# Antibody Fv variants against a RelE/ParE family toxin

Target, a type II toxin-antitoxin system RelE/ParE family toxin from Leptolyngbyaceae: MARRYVITTPANQDLEEILRGIADRSSFDNADRFLKQFNDKLKNIVAFPNLGKSQREWGENYRSLILNNYLIVYRVTDELVEVLRVVSGYRDLDTLFEDN

Starting Fv, with heavy (HC) and light (LC) chains each numbered sequentially: VH: DVQLQESGPSLVKPSQTLSLTCSVTGDSVTGGGWSWIRKFPGNRLEYMGYVISRRVKFYNPSLKSRISITRDTSKNQYYLDLNSVTTEDTATYYCANLALDYWGQGTLVTVSA VL: DIVLTQSPATLSVTPGNSVSLSCRASQSVFTSLHWYQQKSHESPRLLIKYADELESGIPSRFSGSGSGTDFTLSINSVETEDFGMYFCQQDAGTLFTFGGGTKLEIK

The predicted pose of the binder on its target:
């Protein structure tokens, strides 16, 4: 089975905010390097989805991996890897996926 | 601009708990993820684990349930607790950020009767 | 665990000459491989991140290459301040691991 991937709208928004922050604090070149690092990590996740730490408290089949100082949160099903969020410790990670 | 500093005992007896503190300056402890690493005699480095939040943590399986990493946001510190130490836990202990680009100076902890 | 094997264990070099240090991973880490320098009584210092990205403030005589399982750190025209230990580290999986190190010493 070939596994595909999707970057969800919240994850794309997270990524855009991160890239903008790097460009503002440092440079566009460093933002481009981060995007390359993210894309390489995504290839890694698609190839080896179980490398990430299981995060059952957030949801079934939820996993996470570290990129730099960020946590990539993703979900794995038989044919799909969904990138759900890309977050730092500034977010309330304990409640990130909780329903009210 | 982030600075980290380890503190704690330099000598711990076998079977006791090793407790270390990392003081973070130049950034808020709530603004990132934080690591502990140790270096054994003979230059072997071991990643011990990280804390990002109260519930988002990772511990090296080789340390099983002996390890706990916690943080205190009011003091801008995070901590290592390693239970039931043996002489094989003698090492230099480092705190570092999650990306491992900022490290403390390291503190040697000797486990000896 | 992803095992990183560094070679050689010790490398003796005359200042001014160039060297290459090897790191081999037990499985593919793609580009999630980083290089550190540690001098006596100092903490590790990041040199190269993500296989080939020179860290800010690191001299350009340092460079990295490789992907997958085979990685190289190169030091062009070694200077006396370069002597010390060099470690590779991977963060491809949940558990980060380090290589056993290469000691760079004066010949």
């Amino acid at each position: 089975m070939a596994r595909r991937y999707v970057i969800t709208t919240p994850a794309n928004q997270d990524l855009e905010e991160i890239l903008r922050g790097i460009a503002d604090r440092s440079s566009f070149d460093n933002a481009d390097r981060f995007l390359k690092q993210f894309n390489d990590k995504l290839k890694n996740i698609v190839a080896f989805p179980n490398l990430g730490k299981s995060q059952r408290e957030w949801g079934e089949n939820y996993r996470s991996l570290i990129l730099n100082n960020y946590l990539i949160v993703y979900r794995v099903t038989d044919e799909l890897v969904e990138v759900l969020r890309v977050v730092s410790g500034y977010r309330d990670l304990d409640t990130l996926f909780e329903d009210n | 601009d982030v600075q980290l500093q380890e503190s704690g005992p330099s000598l711990v007896k076998p079977s006791q708990t090793l407790s270390l503190t990392c003081s973070v300056t130049g950034d808020s402890v709530t603004g990132g993820g934080w690591s502990w690493i140790r270096k054994f005699p003979g230059n072997r480095l071991e990643y011990m684990g990280y804390v990002i939040s109260r519930r988002v943590k990772f511990y090296n399986p080789s340390l099983k349930s002996r390890i706990s990493i916690t943080r205190d946001t009011s003091k801008n510190q995070y901590y290592l607790d390693l239970n039931s130490v043996t002489t094989e836990d003698t090492a230099t202990y480092y705190c570092a950020n999650l990306a491992l680009d900022y490290w403390g100076q390291g503190t040697l902890v000797t486990v000896s009767a | 665990d992803i095992v990183l094997t560094q070679s050689p264990a010790t490398l003796s070099v005359t200042p001014g000459n160039s060297v290459s240090l090897s790191c081999r991973a037990s499985q593919s880490v793609f580009t999630s491989l980083h290089w550190y320098q540690q001098k006596s009584h100092e903490s590790p210092r990041l040199l190269i991140k993500y296989a080939d990205e020179l860290e800010s403030g690191i001299p350009s005589r340092f460079s990295g290459s490789g992907s997958g399982t085979d990685f190289t750190l190169s030091i062009n025209s070694v200077e006396t301040e370069d002597f010390g230990m060099y470690f590779c580290q991977q963060d491809a999986g949940t558990l980060f691991t380090f290589g056993g190190g290469t000691k760079l010493e004066i010949k």

All structures and outcomes here are computed predictions, not laboratory measurements.

## LC A92H and G93Y

LC A92 and G93 both graze target L51 and L65, and A92 also brushes target K41 and N44. Per the model, binding moves sharply downward from the starting design. No reliable pose emerges; there may be too little room for one or both rings.

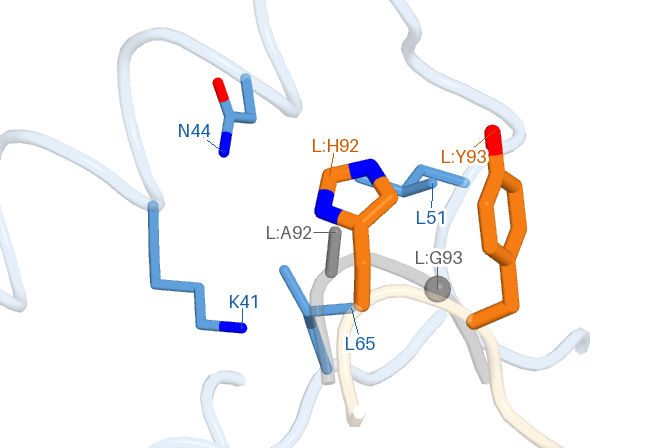
LC A92H and G93Y by target K41, N44, L51 and L65, with old side chains gray, new ones orange and target residues blue. The close-ups each come from a single predicted structure, whose polar contacts are dashed; the text follows the consensus of the predictions, so the two can differ.

## HC I52T, LC V29A and S32I

HC I52 rests against target L93, LC S32 hydrogen-bonds to target K41, and LC V29 has no lasting target contact. This variant's predicted affinity is much lower. It cannot be placed with confidence, and any of the replacements could be responsible.

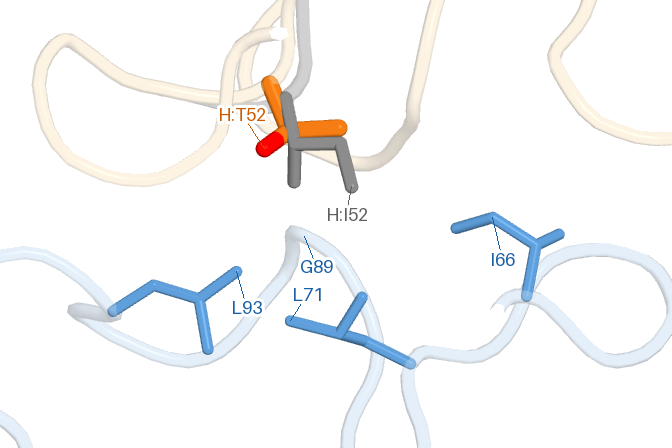
HC I52T, overlaid on the earlier design's pose, with target I66, L71 and L93.

## HC S53F and LC G93R

HC S53 hydrogen-bonds to target D94, while LC G93 skims target L51 and L65. Relative to the starting design, modelled binding deteriorates badly.

The phenylalanine lies along target S88, G89 and R91 to L93, and the arginine meets target L51. However, the serine's bond is gone, as is that from LC T31 to target D40. The added packing may not repay these polar losses.

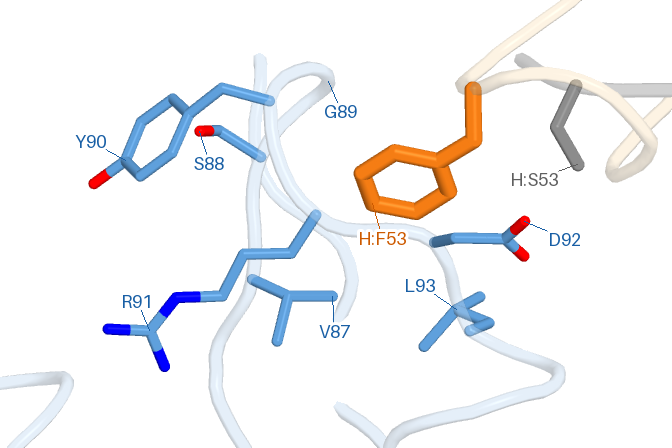
HC S53F beside target V87 to L93.

## HC I52T

Here the isoleucine against target L93 is replaced alone. Predicted binding suffers heavily. No dependable pose remains, suggesting that threonine is too small or too polar for this hydrophobic patch.

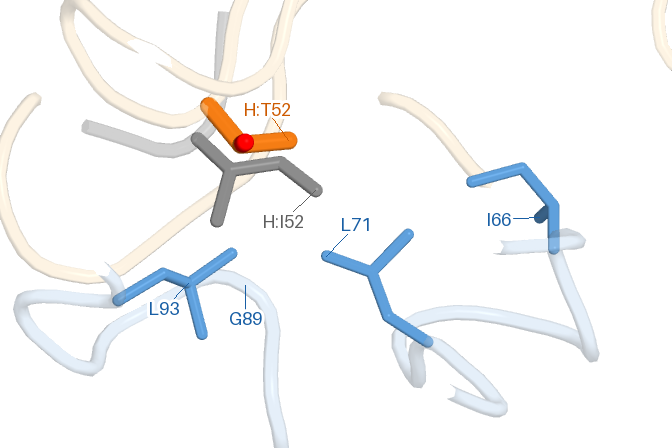
HC I52T with target I66, L71, G89 and L93.

## HC G32N and L98Y, LC Y50F

HC G32 brushes target G89, and HC L98 sits against target I66 and N69. LC Y50 contacts target Q37 and L67 and hydrogen-bonds to the target N68 backbone. Computed affinity is greatly reduced. The pose is uncertain, but losing the LC hydroxyl or crowding HC position 98 could be the cause.

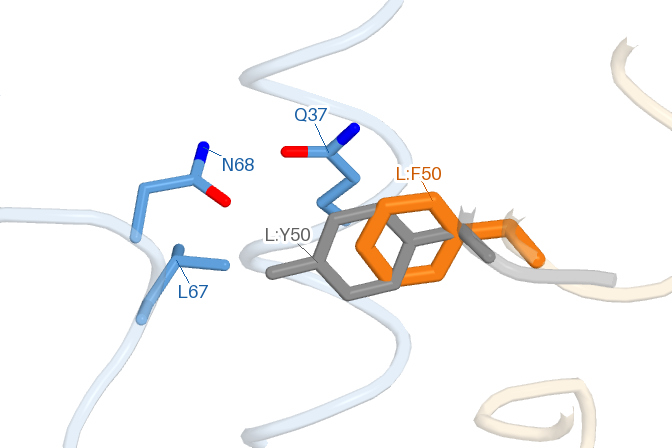
LC Y50F with target Q37, L67 and N68.

## HC R54I, F58M and A99P

HC R54 grazes target D94, and HC F58 leans on target K53. HC A99 touches target N68 and bonds through its backbone to target N69. Per the model, binding falls steeply. No convincing complex forms. Proline lacks a backbone NH and could disturb the loop, though its effect is not isolated.

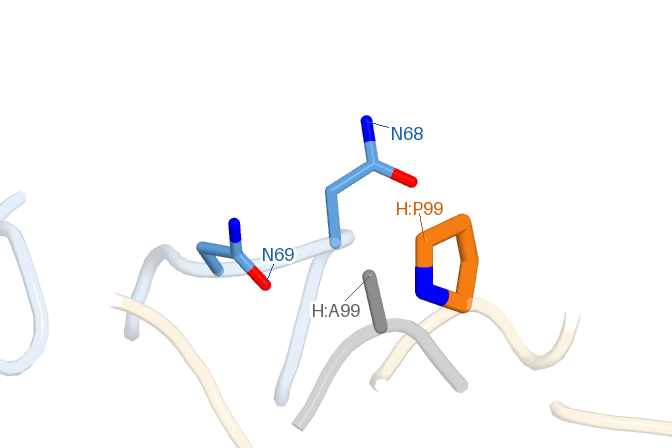
HC A99P with target N68 and N69.

## HC L98V, LC T31S and G93A

HC L98 contacts target I66 and N69, LC T31 hydrogen-bonds to target D40, and LC G93 skims target L51 and L65. The variant's predicted affinity is similar, so the starting design stays.

Serine keeps the bond, alanine packs against target L51, and LC D91 gains a salt bridge to target K41. Meanwhile, target N69 loses its packing with HC position 98 and its bond to HC A99. Gains and losses may cancel.

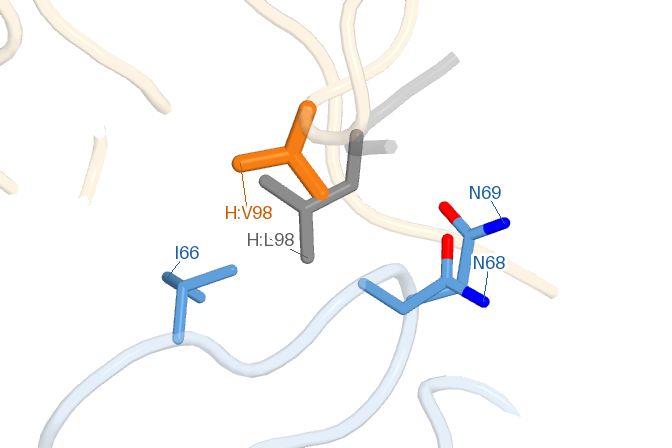
HC L98V with target I66, N68 and N69.

## HC G31A, LC S32M and D91L

HC G31 lightly touches target G89 and Y90. LC S32 and the LC D91 backbone both hydrogen-bond to target K41. Against the starting design, expected binding deteriorates severely.

The alanine gains a backbone bond to target Y90, but LC Y50 loses its bond to target N68. Target K41 keeps its backbone partner, yet now has methionine and leucine beside it. Such nonpolar neighbours probably suit its charge poorly.

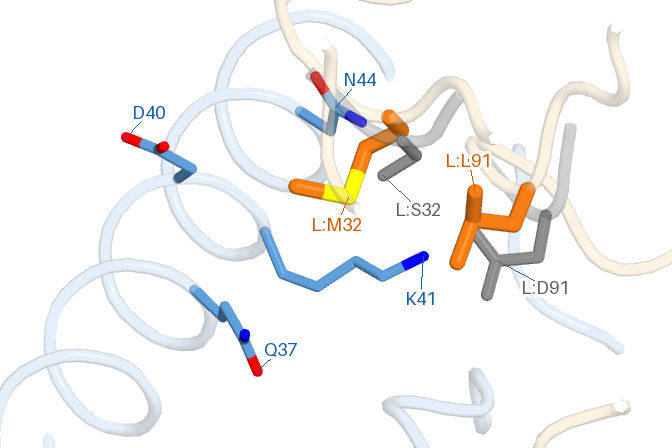
LC S32M and D91L with target Q37, D40, K41 and N44.

## HC K57G

HC K57 makes a backbone hydrogen bond to target K53. With glycine, modelled binding suffers greatly. No trustworthy pose results. Glycine could make the same bond, so its flexibility may instead unsettle CDR-H2.

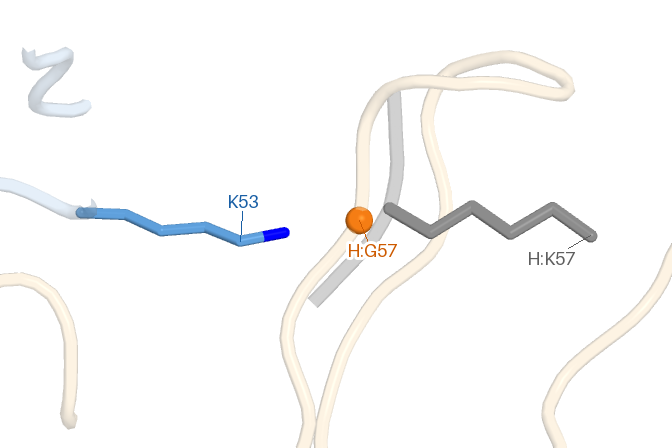
HC K57G with target K53.

## HC I52L, LC V29I and G93A

HC I52 rests on target L93, LC V29 makes no consistent target contact, and LC G93 grazes target L51 and L65. Predicted affinity is improved, and this becomes the best design so far.

Leucine reaches target L71 as well as L93, while LC I29 still lacks steady contact. Alanine again meets target L51, and the salt bridge from LC D91 to target K41 reappears. Fuller hydrophobic packing plausibly helps, although no single replacement can take the credit.

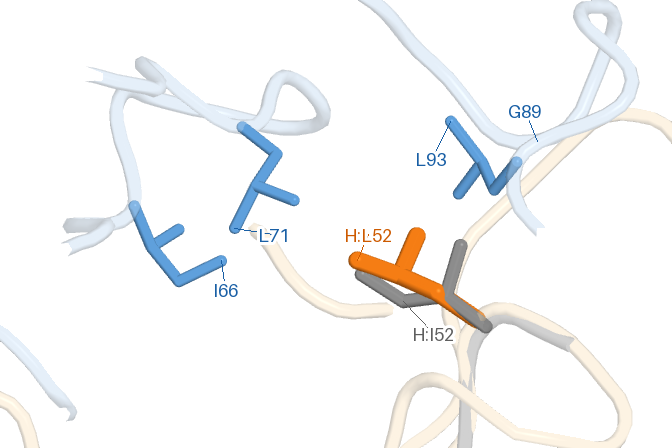
HC I52L with target I66, L71 and L93.

## LC T94E

LC T94 hydrogen-bonds to the backbone of target L51 and K53 and lies against the latter. Per the model, binding moves neither up nor down appreciably, and threonine is retained.

Glutamate preserves the backbone pairing with target L51, still bonds to target K53 and adds packing with target G52. The shared main-chain pairing may explain this tolerance.

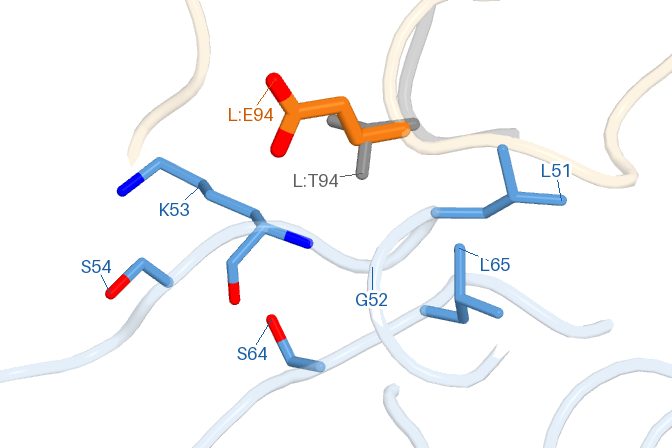
LC T94E with target L51, G52 and K53.

## HC D101E and LC F30V

In the best design so far, HC D101 has no stable target contact and LC F30 leans on target K43. The variant's computed affinity is higher, and both replacements are carried forward.

The longer glutamate reaches target N69 with a hydrogen bond. Valine settles against target D40 and N44, and LC T31 also packs against D40, though LC S28 leaves target F48. Either replacement, or both, could supply the gain.

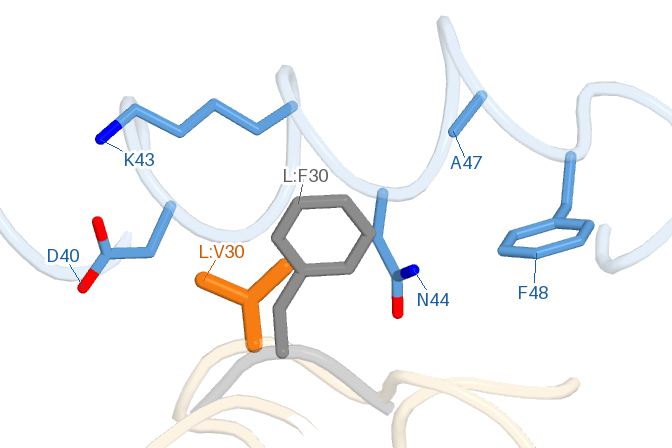
LC F30V with target D40, K43, N44 and F48.

## HC G31S and L52I, LC V30A

HC G31 skims target G89 and Y90, HC L52 contacts target L71 and L93, and LC V30 contacts target D40 and N44. Relative to the best design so far, predicted binding deteriorates sharply.

Serine only grazes target Y90, isoleucine trades target L71 for Y90, and LC positions 30 and 31 stop packing against target D40. A looser fit on both chains is a likely reason.

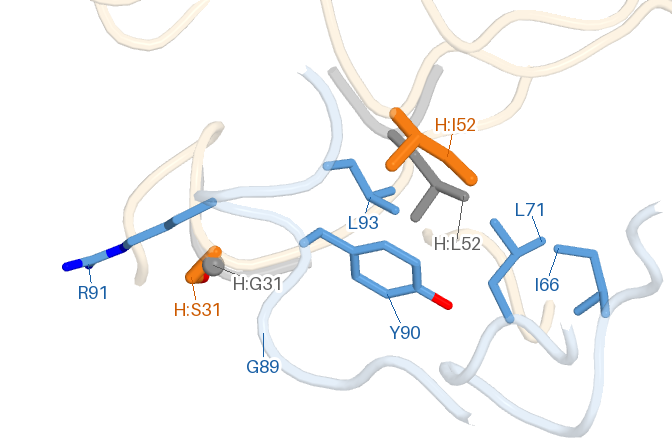
HC L52I and G31S with target L71, G89, Y90 and L93.

## HC G32N

HC G32 makes only glancing contact with target G89. With asparagine, modelled binding improves, giving a new best design so far.

Asparagine itself merely brushes target Y90, but neighbouring HC G31 gains a backbone-to-backbone bond with that residue. The benefit may therefore come through loop shape. This replacement also appeared alongside HC L98Y and LC Y50F, so a poor combination need not condemn each member.

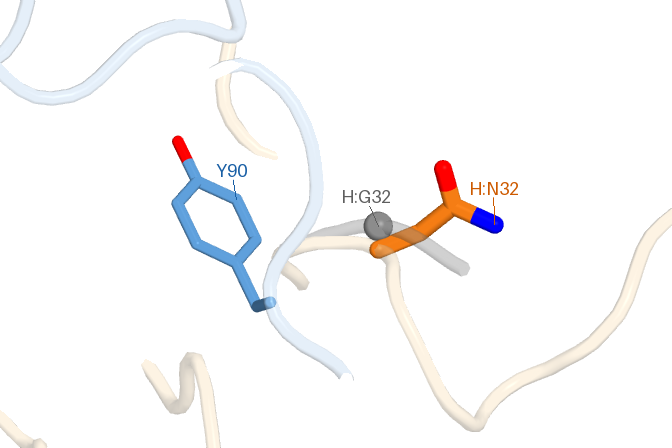
HC G32N with target Y90.

## LC I29M, K49D and A93V

All three positions touch the target lightly: LC I29 at N44, framework LC K49 at N68, and LC A93 at L51 and L65. Expected affinity is greatly reduced. With no reliable pose, contacts cannot explain why, though valine may be too bulky at LC position 93.

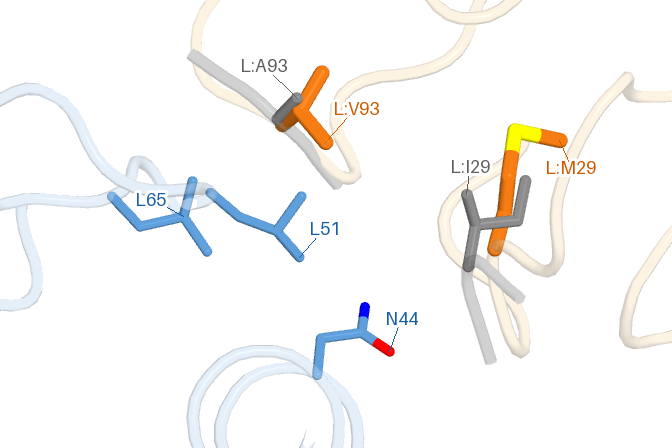
LC A93V and I29M with target N44, L51 and L65.

## HC L98I

HC L98 now packs against target I66, N69 and Y90. Per the model, binding moves downward, so leucine stays.

Isoleucine loses target Y90, and backbone bonds disappear from HC G31 to target Y90, HC A99 to target N69, and LC S28 to target N44. Branching near the backbone may shift CDR-H3. The valine variant also lost the N69 bond, although its other replacements may have compensated.

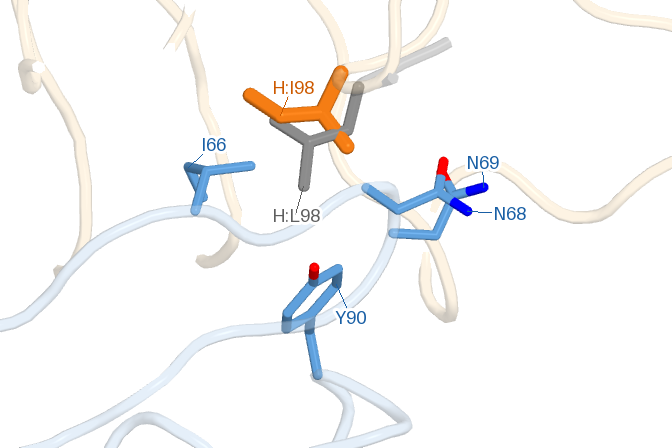
HC L98I with target I66, N68, N69 and Y90.

## The best design overall

The best design carries HC G32N, I52L and D101E with LC V29I, F30V and G93A. It has a confidently modelled interface and is predicted to bind far better than the start.

Its sequence: VH: DVQLQESGPSLVKPSQTLSLTCSVTGDSVTGNGWSWIRKFPGNRLEYMGYVLSRRVKFYNPSLKSRISITRDTSKNQYYLDLNSVTTEDTATYYCANLALEYWGQGTLVTVSA VL: DIVLTQSPATLSVTPGNSVSLSCRASQSIVTSLHWYQQKSHESPRLLIKYADELESGIPSRFSGSGSGTDFTLSINSVETEDFGMYFCQQDAATLFTFGGGTKLEIK

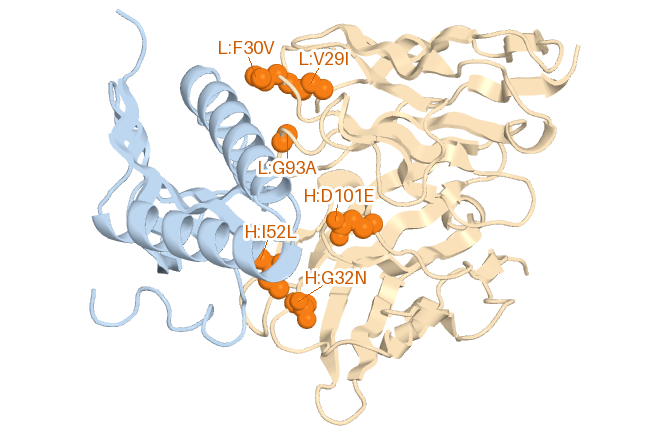
The final complex, with the target pale blue, the binder pale orange and side chains that differ from the start as orange spheres.

## What this target wants from a binder

The predictions favor hydrophobic packing from the heavy chain. HC L52 covers target L71, Y90 and L93, and HC L98 spans target I66, N69 and Y90, with leucine the preferred fit at both. HC Y50 and LC F96 on target I66, and HC V56 on target W58 and L93, extend this surface but are untested.

Around it, the favored designs keep polar partners: HC S53 for target D94, HC E101 for target N69, LC Y50 for the target N68 backbone, a hydroxyl at LC 31 for target D40, and LC S32 and D91 for target K41. They also have compact side chains in LC V30 and A93. Most of this evidence comes from combined replacements. Asparagine at HC 32 helps as a single replacement, and LC 94 accepts threonine or glutamate.

The predictions argue directly against threonine at HC 52, glycine at HC 57 and isoleucine at HC 98. Less certainly, they disfavor anything larger than alanine at LC 93, nonpolar side chains around target K41, and proline at HC 99.